# Shaping a minibinder for aspartate 1-decarboxylase

The site considered here on aspartate 1-decarboxylase mixes charged side chains with aromatic and aliphatic ones, many of them on β-strands. A binder has to cover the nonpolar surface while compensating the polar groups it takes away from water.

Target sequence: MQRIMLRAKLHRVTVTQADLNYEGSCGIDQDLLDAADMKEFEKIELYNVNNGERFSTYIIKGERGSGEISLNGAAARRAHLGDQLIICTYAPMSDEEIAAYKPKVILVNEKNGIKEIKKF

The starting design is a helical minibinder of 91 residues: HHEDEEFDPERIEELREPFELMREEIRLFLEAAGISEEEPDIAELLRLLEKFINGEAKNEEDLKRFKRALHRFFDEYSEAMFEFQEQQLNQ

In silico complex, binder last:
Amino acid sequence: MQRIMLRAKLHRVTVTQADLNYEGSCGIDQDLLDAADMKEFEKIELYNVNNGERFSTYIIKGERGSGEISLNGAAARRAHLGDQLIICTYAPMSDEEIAAYKPKVILVNEKNGIKEIKKF
Amino acid sequence: HHEDEEFDPERIEELREPFELMREEIRLFLEAAGISEEEPDIAELLRLLEKFINGEAKNEEDLKRFKRALHRFFDEYSEAMFEFQEQQLNQ
């Protein structure tokens, strides 16, 4: 039996760009992707803390060290520059995987630089 | 924005497992939502996912088509996909 478990979370990252006319859905600084072990094209769930919007999209790689959190296409309608997002990934896991697993939560500063990596 | 990276078959092979997971999640979503896999945009996305999973995607044009199909899918279903994920979490 597999359960869908939180695998990683970017906690309260700040939107740096929203572009209705650009391809892709969510650009994320590669430093954040590495810290959370997230991959380009991975499905993510996004929660906008400021306006309550909730949506799914996929990752595209952002420039390393830039602090990029960009929303593109229809996703750009769900946030404004400066909004904070909680970005999560989930994965199906067996009981054996769950027993060995600790989700990663990435805490950031106001420029989306990594402040702390928490494991639970 | 920088120029696109050159298509790299080894890098595409590393994406096989993520694409298998994406295919499974999309199919589970479609079944739960009562959405037909025969819808043109969905059929194209699933066809392209199969190409990548089976190692049959060999060029930059396949990747560009895949990105567009993926973009169209999430552009249409982003909220519904989120609601589906929440139901599976029982929250």

Every structure and binding outcome here is a prediction from a modeled interface, not a measurement. Each round makes substitutions in the parent, the best binder so far.

## 1. L89F

Binder L89 lies at the end of helix 3, with no assignable contacts because the starting design cannot be placed reliably on the target. What happens to binding with L89F?

Predicted binding stays about level. The placement remains uncertain, and the substitution is not kept.

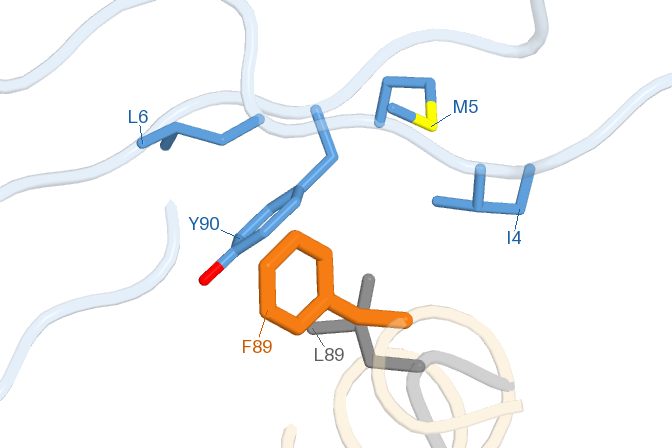
L89F is shown with the old side chain gray, the new one orange, and target I4, M5, L6 and Y90 blue. The close-ups each come from a single predicted structure, whose polar contacts are dashed; the discussion ignores those that don't recur across predictions.

## 2. E25P

Binder E25 sits in helix 1, its partners likewise unknown. Would E25P disrupt binding?

Yes, predicted binding worsens, and the parent stays. There is no dependable pose to inspect, but proline lacks a backbone NH and may disturb the helix.

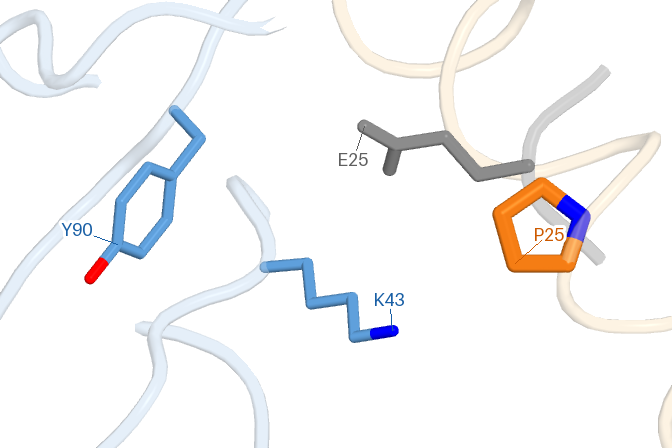
E25P is shown with target K43 and Y90.

## 3. K67F and L70W

Binder K67 and L70 are on helix 3, still without defined contacts. Would K67F with L70W make a stronger or a weaker candidate?

Weaker, by the prediction. The two large aromatics bring no settled pose, so contacts cannot explain the decline. Both are discarded.

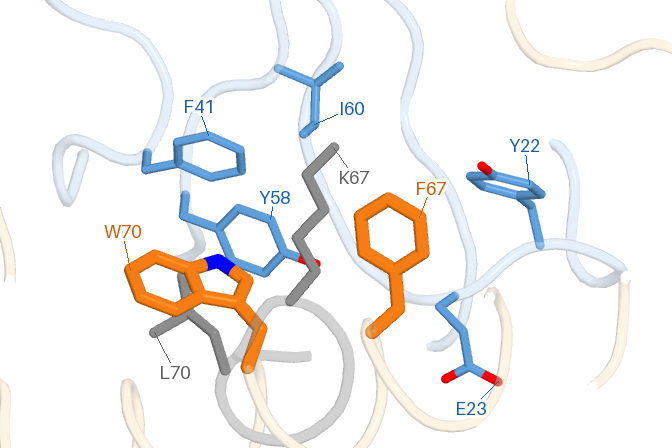
K67F and L70W are shown with target Y22, E23, F41, Y58 and I60.

## 4. L15Q and L70M

Neither binder L15 in helix 1 nor L70 in helix 3 has known partners. Do L15Q and L70M loosen the hold on the target?

No, the predicted hold becomes firmer, and a credible pose appears. M70 rests against target Y58, while Q15 only grazes target E40 and F41. Flexible methionine may fit the aromatic ring well, though either substitution could be responsible. Both enter the parent.

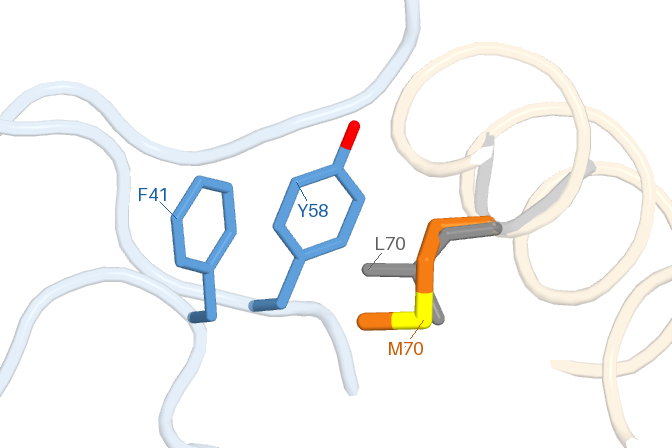
L70M is shown with target F41 and Y58.

## 5. K67W, E79Y and F82W

On helix 3, binder K67 touches target F41 and I60, and E79 forms a salt bridge with target R78 near the like-charged target E53. Binder F82 covers target E45, Y47, R54 and F55, with a backbone hydrogen bond to target S56. Do K67W, E79Y and F82W make a better binder?

No, it is predicted to be far poorer, and the parent stays. The pose is no longer reliable. Crowding by the larger rings or loss of the salt bridge could be to blame.

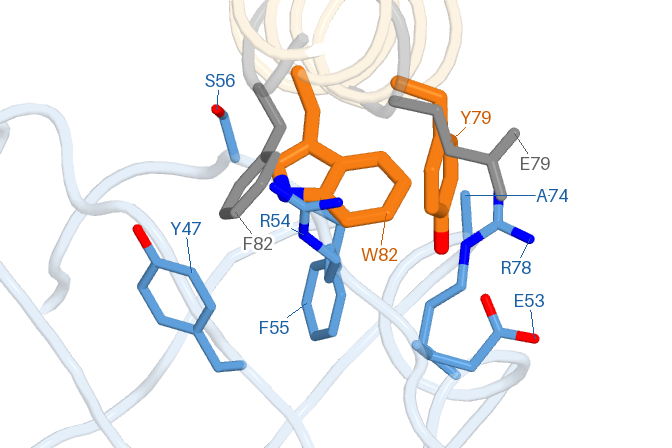
F82W and E79Y are overlaid on the parent's pose, near target Y47, E53, R54, F55 and R78.

## 6. F82R and Q85Y

A turn beyond binder F82 and its broad patch, Q85 hydrogen-bonds to target K43 and lies against target E45 and Y90. What happens with F82R and Q85Y?

Predicted binding stays about level, so neither is kept. Y85 preserves glutamine's contacts, while R82 retains only target R54 and approaches the like-charged target R78. The pose shifts and helix 1 finds new contacts, which may offset the losses.

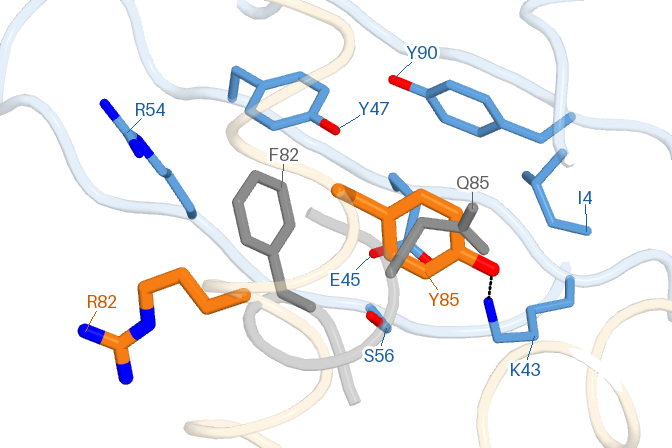
F82R and Q85Y are shown with target K43, E45, Y47, R54 and Y90.

## 7. E3K, F74I and Q85M

Binder E3, in a loop, has no lasting contact. F74 in helix 3 nestles against target K43, S56, T57 and Y58, and binder Q85 bonds to target K43. Would E3K, F74I and Q85M disrupt binding?

Yes, predicted binding falls sharply, and the variant is dropped. Its placement becomes uncertain. Branched isoleucine probably cannot replace the broad ring, and methionine is a poor hydrogen-bond partner, but the effects are not separated.

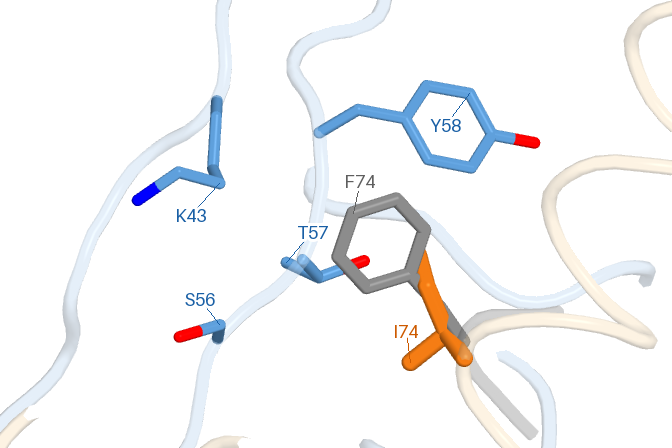
F74I is overlaid on the parent's pose, with target K43, S56, T57 and Y58.

## 8. R11Y and H71D

Binder R11 in helix 1 lies near another positive charge, target K61. Binder H71 in helix 3 touches target E23 and G24, hydrogen-bonding to the latter's backbone. Would R11Y with H71D be stronger or weaker?

Much stronger, the model suggests, and both are carried forward. Y11 touches and hydrogen-bonds to target E40. D71 hydrogen-bonds to target Y58, despite sitting near the acidic target E23, and binder Q15 settles against target F41. Relief of the repulsion at position 11 and the new hydrogen bonds may all contribute.

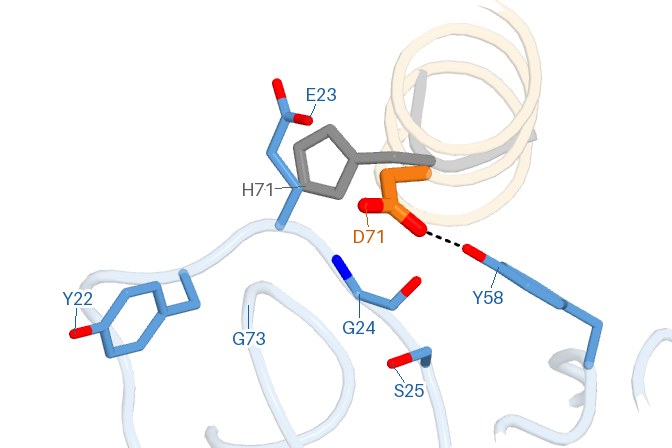
H71D is shown with target Y22, E23, G24 and Y58.

## 9. P18V

Binder P18 in helix 1 touches only target K39. Does P18V reduce the binder's hold?

No, the computed hold is firmer, and V18 joins the parent. Valine reaches target F41 and E42 as well as K39. Wider packing probably helps, as may removing a proline from the helix.

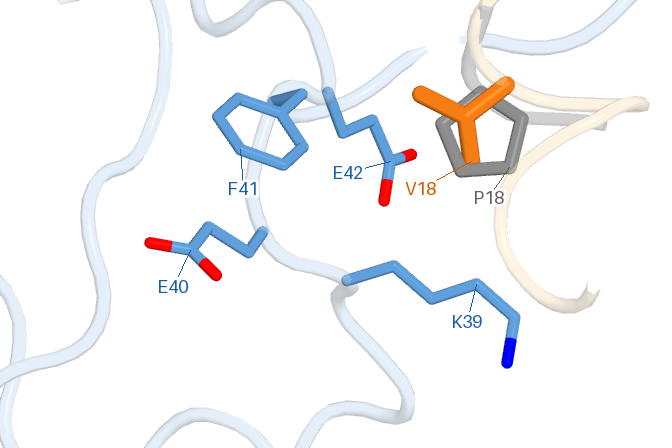
P18V is shown with target K39, E40, F41 and E42.

## 10. S78Q

Binder S78 in helix 3 shares a backbone-to-backbone hydrogen bond with target S56 and also hydrogen-bonds to target R78. Is the S78Q version better than the parent?

No, its predicted binding is far poorer, and serine stays. Q78 touches target F55 and bonds to the backbone of target S56, but both original bonds are gone. Binder M22 and M81 also leave target K43, suggesting that the longer side chain pushes the surfaces apart.

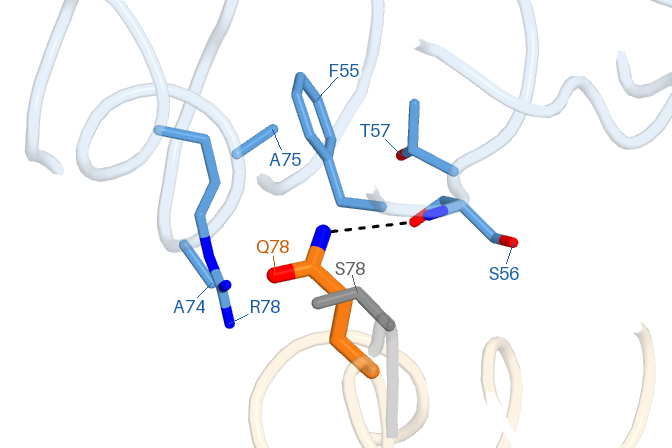
S78Q is shown with target F55, S56, T57 and R78.

## 11. D41I and Q85T

Binder D41 in helix 2 makes no persistent contact, while Q85 meets target K43, E45 and Y90. What happens with D41I and Q85T?

Binding is expected to stay about level, and the parent is unchanged. I41 remains off the interface. T85 keeps the same partners and adds a hydrogen bond to target E45, so a shorter polar residue seems adequate.

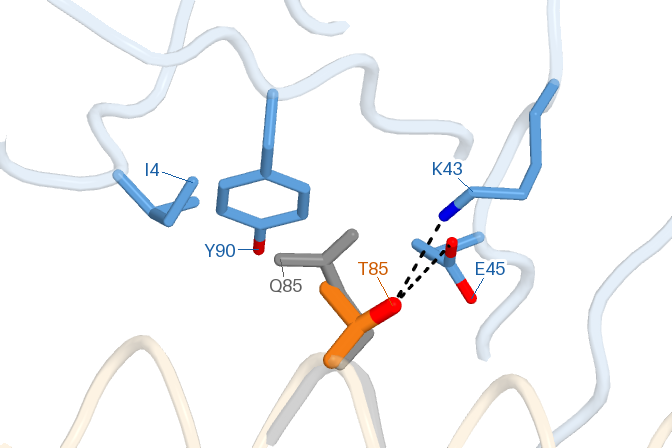
Q85T is shown with target I4, K43, E45 and Y90.

## 12. S78N

Binder S78 still bonds to target S56 and R78. Would S78N disrupt binding?

Yes, severely in the prediction, so it is rejected. Like glutamine, asparagine touches target F55 and bonds to the backbone of target S56, while the bond between the two backbones disappears. Binder E79 also loses its packing against target R78. Even this shorter amide appears too large.

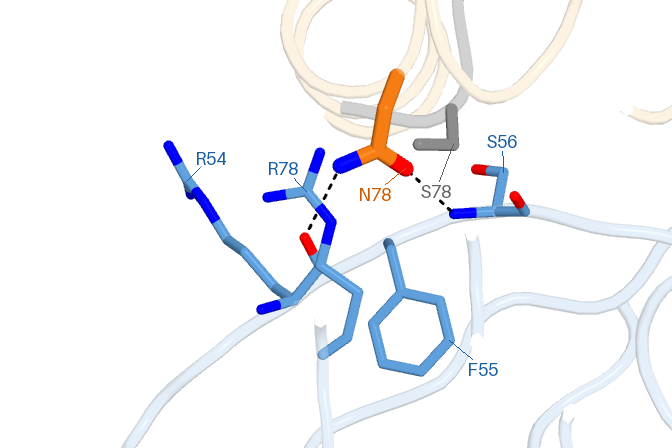
S78N is shown with target R54, F55, S56 and R78.

## 13. S78G, Q85T and Q88L

Along binder helix 3, S78 bonds to target S56 and R78, Q85 bonds to target K43, and Q88 just brushes target I4. Would S78G, Q85T and Q88L give a stronger or a weaker candidate?

Stronger, as modeled, and all three are kept. G78 preserves the backbone bond to target S56 without the bond to target R78. T85 keeps glutamine's partners, and L88 packs against target I4. Since Q85T was in a neutral variant earlier, glycine's close fit or leucine's nonpolar contact is the likelier source of the gain.

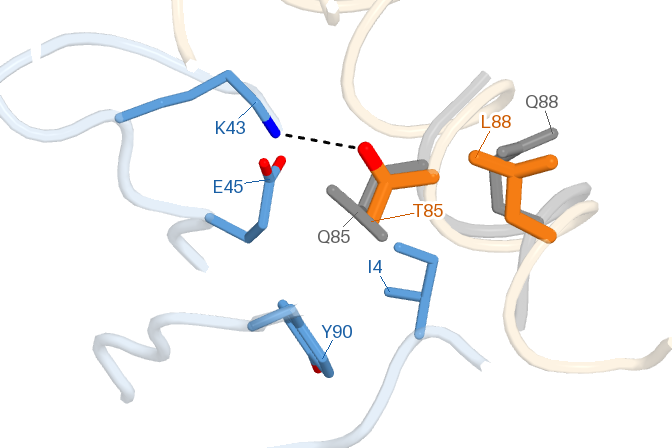
Q85T and Q88L are shown with target I4, K43, E45 and Y90.

## 14. Y11R, Q15A and M70L

Binder Y11 bonds to target E40, Q15 skims target K39, E40 and F41, and M70 lies on target Y58. Do Y11R, Q15A and M70L weaken the hold?

Yes, the predicted hold is reduced, and the parent stands. The new contacts look reasonable: R11 forms a salt bridge with target E40, A15 touches target F41, and L70 still meets target Y58. However, binder M22 loses target K43 and binder K67 loses target F41, so the overall fit may suffer.

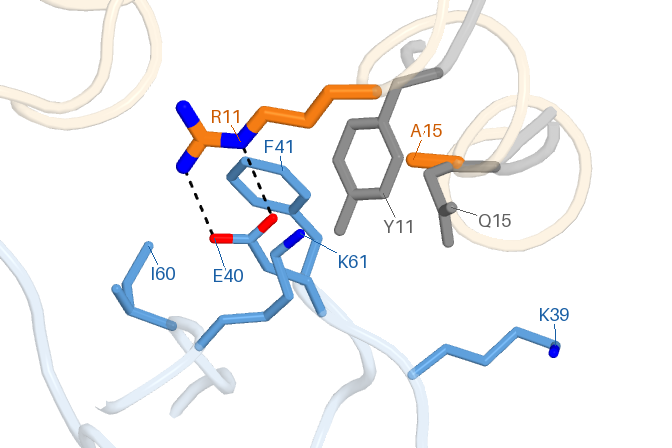
Y11R and Q15A are shown with target K39, E40, F41 and K61.

## 15. E83D

Binder E83 is on helix 3 but has no regular partner on the target. Does E83D make a better binder?

No, the two are predicted to be on par, and E83 stays. Aspartate keeps the charge and is also out of contact, which probably explains the indifference.

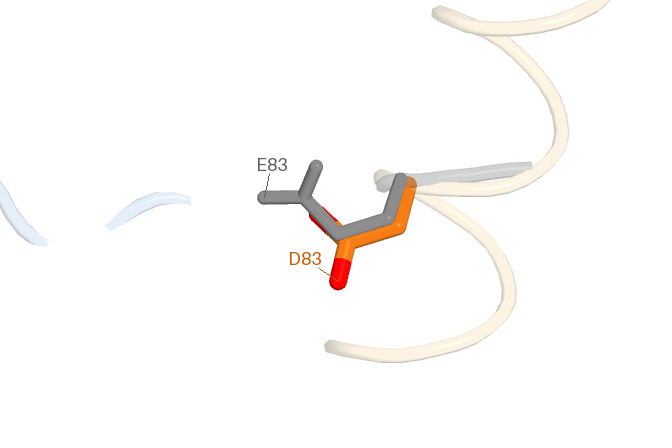
E83D is shown with no target residue close enough to draw.

## 16. E5I and E17D

Neither binder E5, in a loop, nor E17, in helix 1, touches the target consistently. What happens with E5I and E17D?

Computed binding hardly changes, and neither is adopted. I5 finds no partner. D17 forms a salt bridge with target K39, but such pairs often gain little where water competes for the charges.

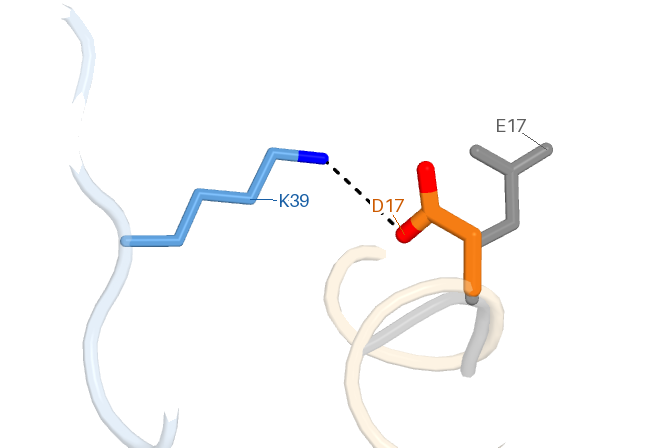
E17D is shown with target K39.

## 17. E17D and K67M

Binder E17 has no stable contact, while K67 lies against target F41 and I60 and makes a backbone hydrogen bond to target Y58. Would E17D with K67M disrupt binding?

No, predicted binding looks undisturbed, and the parent is retained. M67 keeps target I60 and Y58 but loses F41, suggesting that lysine's charge is dispensable. D17 shows no steady salt bridge this time, so that pairing seems marginal.

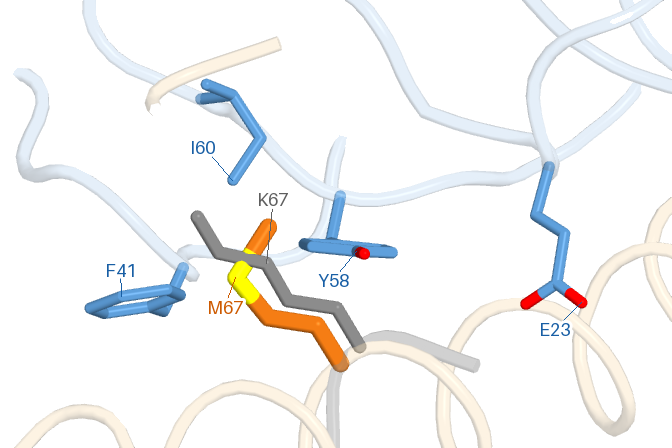
K67M is shown with target E23, F41, Y58 and I60.

## What this target wants from a binder

The best design overall comes from round 13: HHEDEEFDPEYIEEQREVFELMREEIRLFLEAAGISEEEPDIAELLRLLEKFINGEAKNEEDLKRFKRAMDRFFDEYGEAMFEFTEQLLNQ

It carries R11Y, L15Q, P18V, L70M, H71D, S78G, Q85T and Q88L. Its interface is modeled with confidence, and its predicted binding is far better than that of the starting design.

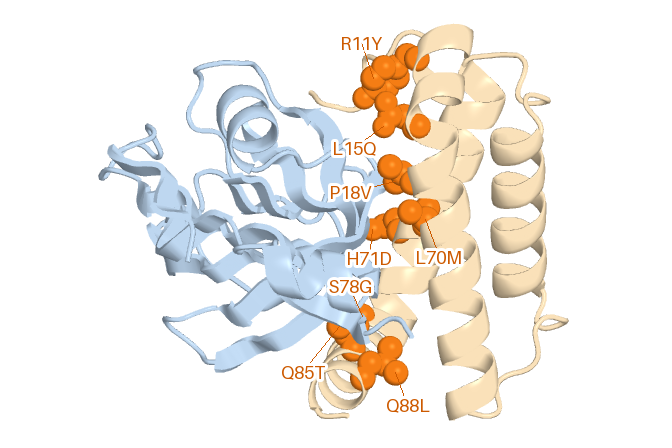
The final complex shows the target in pale blue and the binder in pale orange, with side chains changed from the start as orange spheres.

The predictions favor a helix laid closely along the target strand from R54 to Y58. Binder position 78 should be small, glycine or serine, apparently so that its backbone can bond to target S56. Around it, the favored binder has aromatic F74 and F82 against the strand, and flexible M70 on target Y58. Arginine is tolerated at 82 alongside Q85Y, with a shifted pose.

Polar contacts flank this packing. Binder D71 bonds to the backbone of target G24 in the final model, and binder E79 and E86 pair with target R78 and R54, respectively. Position 85 accepts glutamine, threonine or tyrosine, each hydrogen-bonding to target K43. At the helix end, nonpolar L88 and L89 cover target I4.

On helix 1, the predictions favor valine over proline at 18, where it joins binder F19, L63, F66 and K67 around target F41. They also favor tyrosine at 11 beside target E40, although its benefit is seen only together with D71.

Above all, the predictions argue against the larger amides at 78. Proline at 25 is also disfavored, as are the combinations that add several large aromatics to helix 3 or remove the F74 ring. Substitutions away from the interface, or a marginal salt bridge at its edge, bring little predicted gain.